# Mutating a minibinder against a plant hemoglobin

The target is hemoglobin from Mesangiospermae: MQSLQQKASEWSGVDPNDAFAIDETNLFEKLGLQAFINLSTNFYNRVYDDEEEWFRSIFSNSSKEDAIRNQYEFFVQRMGGPPLYSERKGHPALIGRHRPFPVTHKAADRWLQHMQQALDSVTDIDEDSKTKMMNFFRHTAFFLVAGDELKNQNQSVACKHAANKPAAE

The starting minibinder is: MPLSREEAEAILEALLESGDSEALFSFLEYIISDLDASSIEAAERWLEENASRLSEENREEIRELIREDKEYARRWMKGFYRYQ

The predicted pose of the binder on its target:
């Protein structure tokens, strides 16, 4: 019996203490708002320019500009900055809510590849901060993969309990 | 939120009666997978109300599942938990 966080730890290779090492310092105060804006801008430039249509299509329901703003506001708030995300968007719905698209291992791997390269492109972020941020992103990404599997598994259970139809003949 | 509270409770009842502990734990994890306070609190209430119907082993496994998810939610939602 593995919980979602146990699966995330196993699949990411990152334990929870390393995943939350971003909380050892106030990364917003250390890095500043512009570093987060640059990070999310670089990341989504890469995502929207990705040559693989199957990957790009995951992001087709929102504008690039909205995606950039949602992400850096979330990162800022999560990493010790002001509540920019919550004041505009309310509760973050990363897990369990509004999962219109499957989150696969392949999609998580590609997302993380783009994020690693975006982090490497922002020269104002030191190597220690990059490592901590990537560990948080890796663990979160595989938590989402595990959540998608759990959702699929349990929608079937709900359907089985709702249906009790005799065989037609 | 695809399931109503009544639907979730009916499924938990059926799973509890079936004796399929693995399915019961999986569905409980699914209910609290949003990591929000109300879902976690509902799972805690369900466990309190149904503890006598569970083996000691199953009670402890469910309690540990809820405890782990609660702690993970607290850590992951740092900076957001007062907006739930």
């Amino acid at each position: 019996m593995q919980s979602l966080q146990q699966k995330a730890s196993e699949w990411s290779g990152v334990d929870p203490n390393d995943a939350f090492a971003i909380d050892e310092t106030n990364l917003f105060e250390k890095l500043g708002l512009q570093a987060f804006i640059n990070l999310s801008t670089n990341f989504y430039n890469r995502v929207y320019d990705d040559e693989e249509e199957w990957f790009r299509s995951i992001f087709s329901n929102s504008s690039k500009e909205d995606a950039i703003r949602n992400q850096y506001e979330f990162f800022v708030q999560r990493m010790g900055g002001p509540p920019l995300y919550s004041e505009r968007k309310g509760h973050p719905a990363l897990i369990g809510r509004h999962r219109p698209f499957p989150v696969t291992h392949k999609a998580a791997d590609r997302w993380l590849q783009h994020m690693q390269q975006a982090l490497d492109s922002v020269t104002d972020i030191d190597e220690d901060s990059k490592t901590k941020m990537m560990n948080f992103f890796r663990h979160t990404a595989f938590f989402l993969v595990a959540g998608d599997e759990l959702k699929n598994q349990n929608q079937s259970v709900a359907c089985k309990h709702a249906a009790n139809k005799p065989a037609a003949e | 939120m695809p399931l109503s509270r009544e639907e979730a409770e009916a499924i938990l009842e059926a799973l509890l009666e079936s004796g399929d502990s693995e399915a019961l734990f999986s569905f409980l994890e699914y209910i609290i997978s949003d990591l929000d306070a109300s879902s976690i609190e509902a799972a805690e209430r369900w466990l309190e109300e149904n503890a006598s119907r569970l083996s000691e082993e199953n009670r402890e496994e469910i309690r540990e599942l809820i405890r782990e998810d609660k702690e993970y939610a607290r850590r992951w939602m740092k900076g957001f938990y007062r907006y739930q």

All structures and outcomes here are computed from a structural model, so they are plausible predictions that no measurement has confirmed.

## Trial 1: S18E

What does S18E, a longer, charged side chain in the binder's first helix, do? The modelled interface stays about the same. Serine has no stable contact with the target, and glutamate only grazes target H161. The starting design remains the current lead.

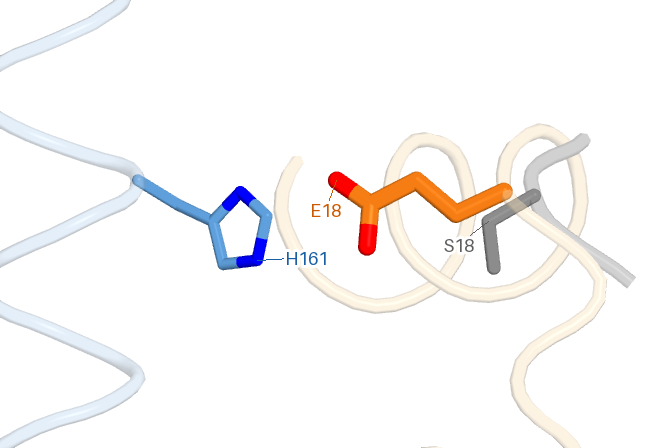
S18E beside target H161, with the old side chain in gray, the new one in orange and target residues in blue. Throughout, dashed lines are the polar contacts of just the one model drawn; the discussion ignores those that don't recur across predictions.

## Trial 2: I11V

Does removing a carbon from the same helix, with I11V, matter? It is expected to make little difference. Isoleucine rests against target A158 and H161, while valine reaches only H161, suggesting that the A158 contact is dispensable. The binder keeps I11.

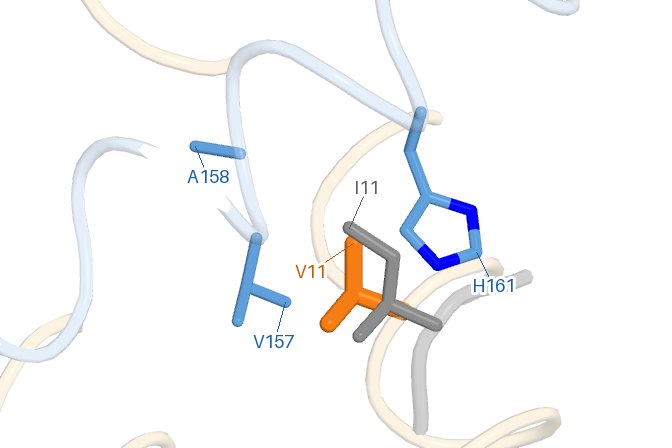
I11V with target V157, A158 and H161.

## Trial 3: E29L

What if E29L makes the binder's second helix more hydrophobic? The modelled interface is no better or worse, so E29 stays. Leucine keeps contact with target S3 and L150 but loses L4, including the hydrogen bond to its backbone. Both it and binder L65 now meet target M1, which may compensate.

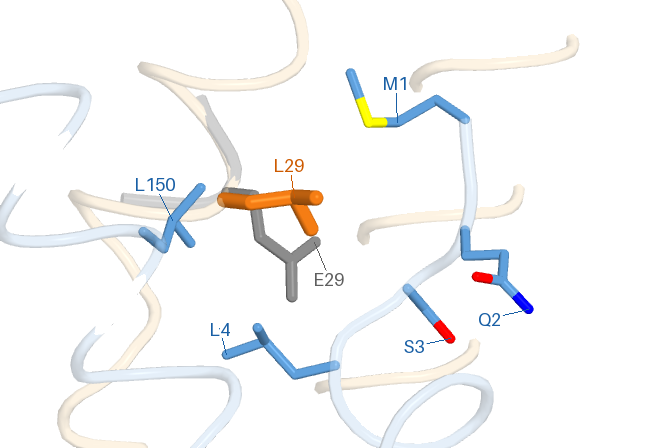
E29L with target M1, Q2, S3, L4 and L150.

## Trial 4: F25W

How does a larger aromatic ring fare in that helix? With F25W, the modelled interface improves. Phenylalanine touches only target M1, whereas tryptophan spans M1 and S3, so the broader ring probably covers more of the target's N-terminus. This design becomes the current lead.

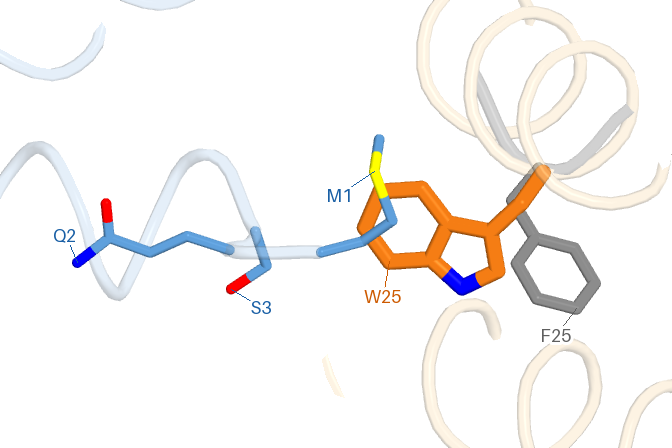
F25W with target M1, Q2 and S3.

## Trial 5: W76F

And a smaller ring, W76F, in the binder's fourth helix? This mutation is expected to help, and it joins F25W in the current lead.

Tryptophan lies among target F20, F74, F136 and T140, hydrogen bonding to T140. Phenylalanine gives up that bond and F74 but reaches target F143, and the backbone bond to target R78 survives. The compact, nonpolar ring may fit this aromatic pocket more comfortably.

Shifts elsewhere could also contribute. Binder D34, D36 and Y72 gain contacts with target A93, H91 and P16, respectively, while binder E68, K78 and Y83 lose theirs with target S3, D23 and P83.

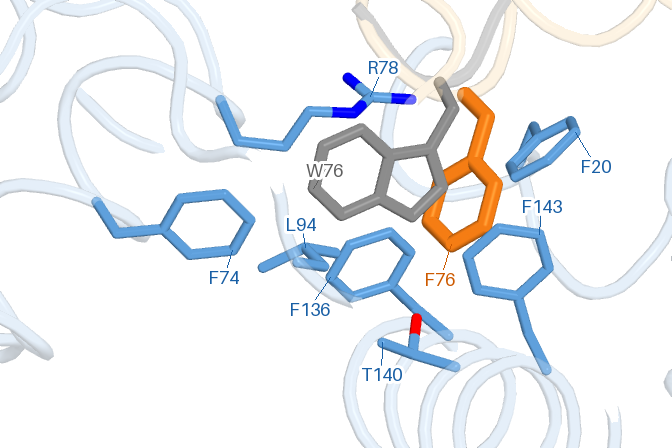
W76F with target F20, F74, F136, T140 and F143.

## Trial 6: E22R

Does reversing a charge in the second helix change anything? E22R is expected to be roughly neutral and is not kept. Either side chain lies against target M1, an uncharged side chain that presumably has little preference between them. Binder Y83 also picks up target G90.

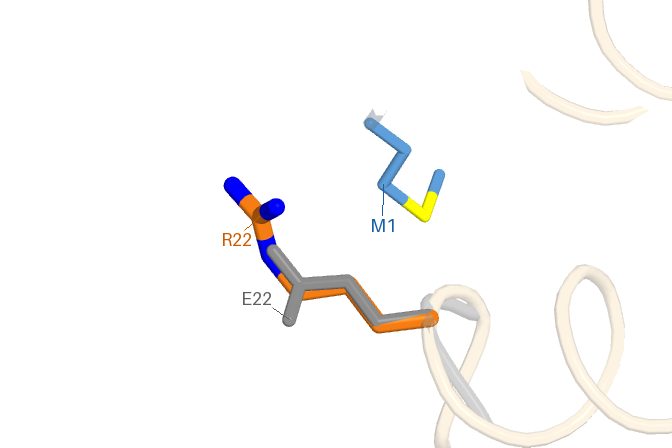
E22R with target M1.

## Trial 7: D34W

What happens when D34W puts a bulky ring in a binder loop? The modelled interface deteriorates sharply, so D34 stays. Aspartate touches target A93 and hydrogen bonds to the backbone of I95 and G96. Tryptophan trades all this for contact with target R97, probably because it cannot accept hydrogen bonds as a carboxylate does.

Farther away, binder Y72 and R75 lose target P16, and R75 loses its bond to target N17. New contacts with target H98 and L144 do not make up the difference.

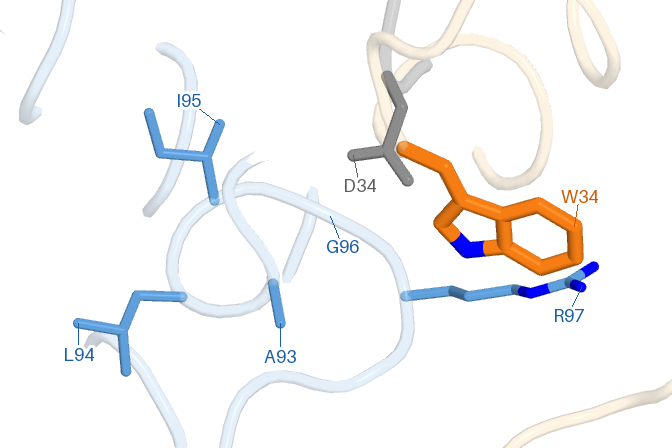
D34W with target A93, L94, I95, G96 and R97.

## Trial 8: R75M

Does the fourth helix need the charge that R75M removes? The modelled interface holds about level. Methionine loses target P16 and the hydrogen bond to N17, but preserves the F20 contact and the backbone bond to R78, while binder L3 gains target A158. A slender, flexible chain seems sufficient. The current lead retains R75.

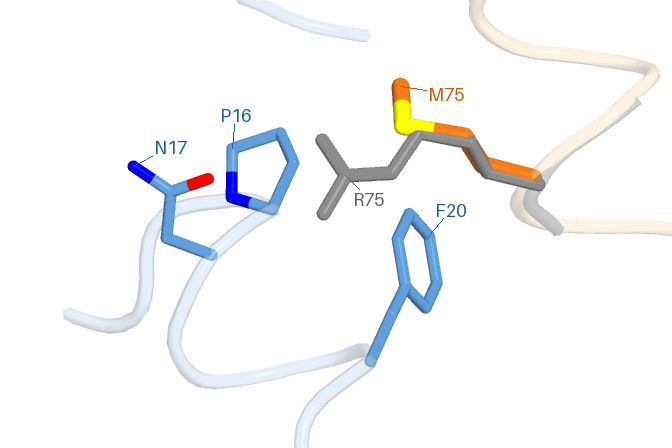
R75M with target P16, N17 and F20.

## Trial 9: F27L

What comes of removing a ring from the second helix with F27L? Little effect is expected, and F27 stays. Leucine no longer rests against target N154, but the backbone hydrogen bond to it persists, so the ring appears optional. Binder S26 adds a backbone bond to that same asparagine, and binder L15 meets target H161.

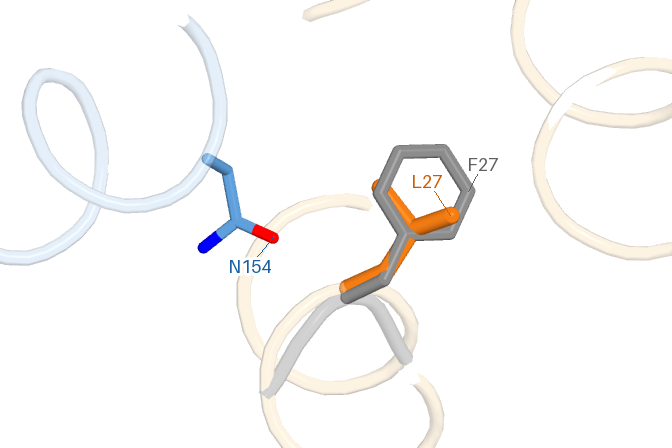
F27L with target N154.

## Trial 10: A14Q

How about a longer, polar side chain in the first helix? A14Q leaves the modelled interface about as good as before and is set aside. Alanine only brushes target H161, whereas glutamine lies against it and forms a hydrogen bond. That bond may merely replace one with water.

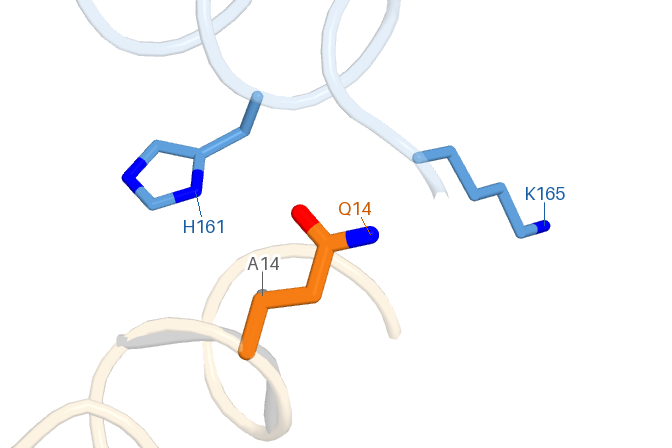
A14Q with target H161 and K165.

## Trial 11: A14Y

Does an aromatic residue behave differently there? A14Y is expected neither to help nor to hurt, so A14 remains. Tyrosine settles against target H161, and binder L15 gains target V157. With glutamine and tyrosine both neutral, extra contact at this histidine seems to offer little.

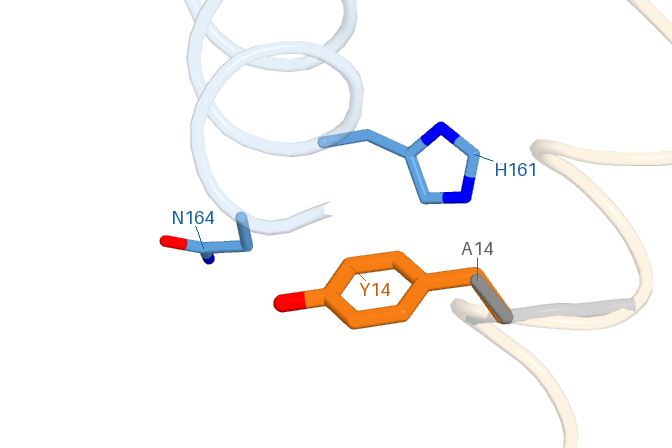
A14Y with target H161 and N164.

## Trial 12: R75W

Back in the fourth helix, what does R75W do? It is expected to hurt badly and is discarded. Tryptophan keeps target F20 and the backbone bond to R78, but leaves P16 and N17 for A19, I22, F136, T140 and a hydrogen bond to D23.

Target F136 and T140 already adjoin binder F76 in the current lead, so the rigid ring may crowd that pocket in a way methionine does not. Distant contacts rearrange too: binder W25 loses target S3, binder D34 loses target A93, and binder F27 loses its backbone bond to target N154.

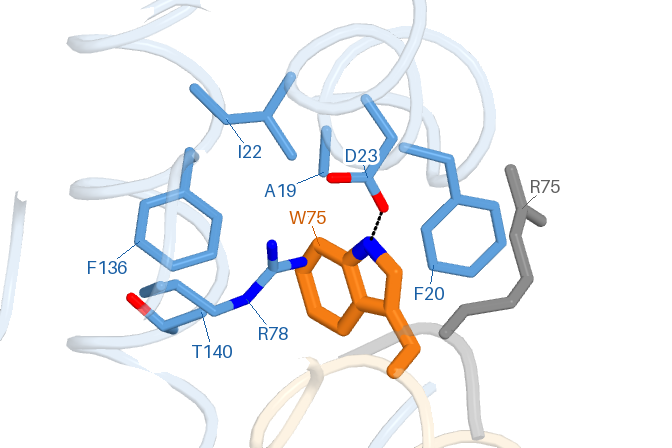
R75W with target A19, F20, I22, D23, F136 and T140.

## Trial 13: F80Y

What is the effect of F80Y, which adds a hydroxyl in the binder's C-terminal loop? The modelled interface deteriorates greatly, and F80 stays. Phenylalanine nestles among target F74, Q77, R78, Y85 and P92. Tyrosine keeps only P92 of these and moves to target S86 and H91. The pocket likely lacks room or a bonding partner for a buried hydroxyl. Binder F76 also loses target F143.

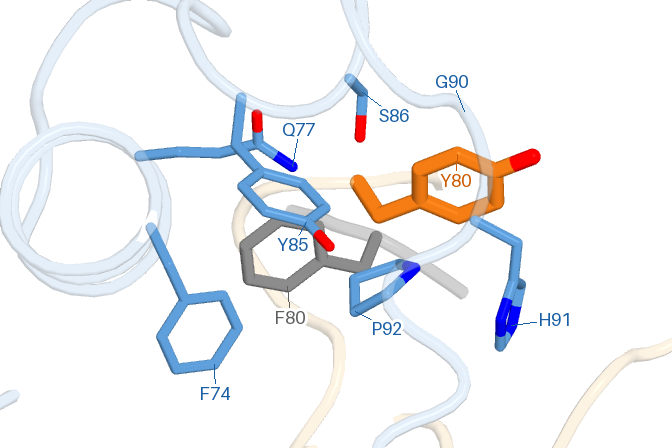
F80Y with target F74, Q77, Y85, S86, H91 and P92.

## Trial 14: E61M

Does E61M, a nonpolar replacement earlier in the fourth helix, make a difference? The modelled interface is essentially unchanged. Glutamate has no lasting target contact, and methionine just skims target M1, probably burying too little surface to matter. Binder Y83 gains target G90, but the mutation is not carried forward.

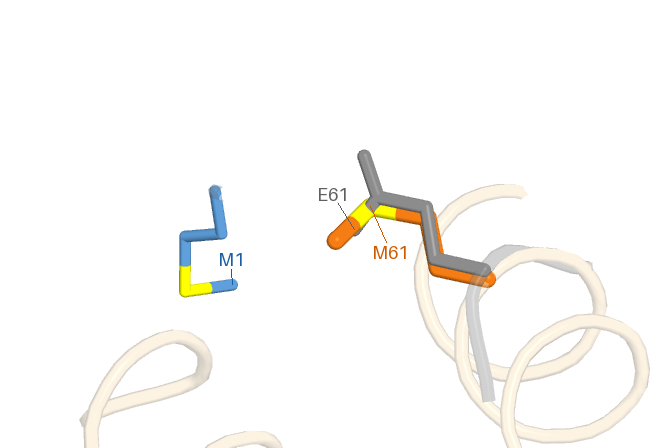
E61M with target M1.

## Trial 15: E29L

How does E29L fare now that the binder carries W25 and F76? Again, no real change is expected, and E29 remains. Leucine touches target L4 and L150 but loses S3 and the bond to the L4 backbone. Binder W25 also loses target S3, while binder D34 gains a bond to the backbone of target L94. In both backgrounds, glutamate's hydrogen bond looks replaceable.

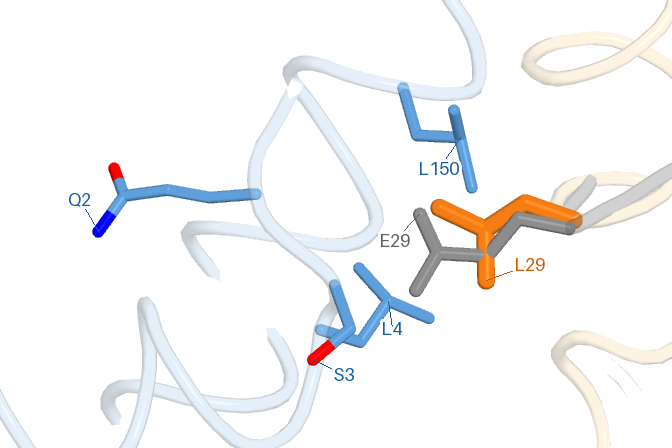
E29L with target Q2, S3, L4 and L150.

## Trial 16: F80R

What if F80R brings a positive charge to the C-terminal loop? This mutation is expected to hurt severely and is not kept. Arginine abandons the phenylalanine's pocket and only grazes target Q77 and G81, while neighbouring binder G79 loses its backbone bond to Q77. Burying a charge is costly, and together with F80Y this suggests that the site favors a wholly nonpolar side chain.

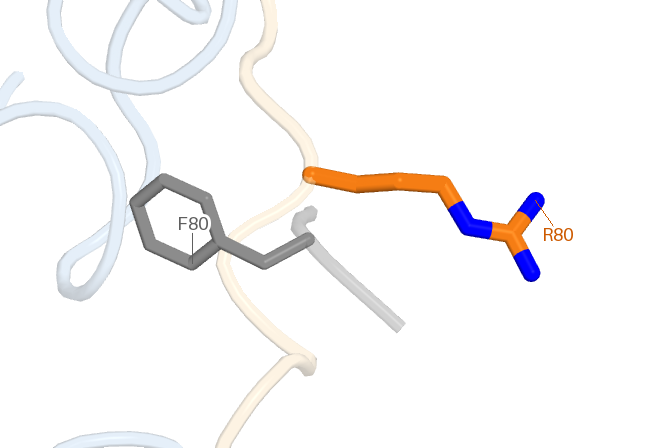
F80R, with the old binder laid onto the new pose and no target residue near enough to draw.

## The final design

The best design carries F25W and W76F, and its modelled interface is confidently predicted and greatly improved over the start: MPLSREEAEAILEALLESGDSEALWSFLEYIISDLDASSIEAAERWLEENASRLSEENREEIRELIREDKEYARRFMKGFYRYQ

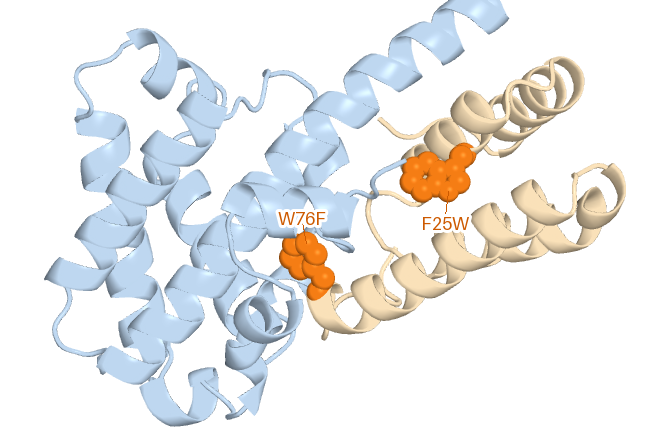
The final complex, with the target pale blue, the binder pale orange and the side chains changed by F25W and W76F as orange spheres.

## What does this target want from a binder?

The predictions favor aromatic side chains matched to their sites. At binder position 76, that means phenylalanine among target F20, F136, T140 and F143. At position 80 it means phenylalanine beside target F74, Y85 and P92, and at position 25, tryptophan across the target's N-terminus. They also favor a small hydrogen bond acceptor, aspartate, at position 34, facing the backbone of target I95 and G96, and a flexible chain such as arginine or methionine at 75. Binder Y30 and Y72 make broad contacts too, though no trial tests them.

The predictions argue against a hydroxyl or positive charge at binder position 80 and against tryptophan at 34 or 75. They are largely indifferent to the mutations tried near target H161 and at binder positions 22, 27, 29 and 61, so an added contact alone is no reason to expect tighter binding.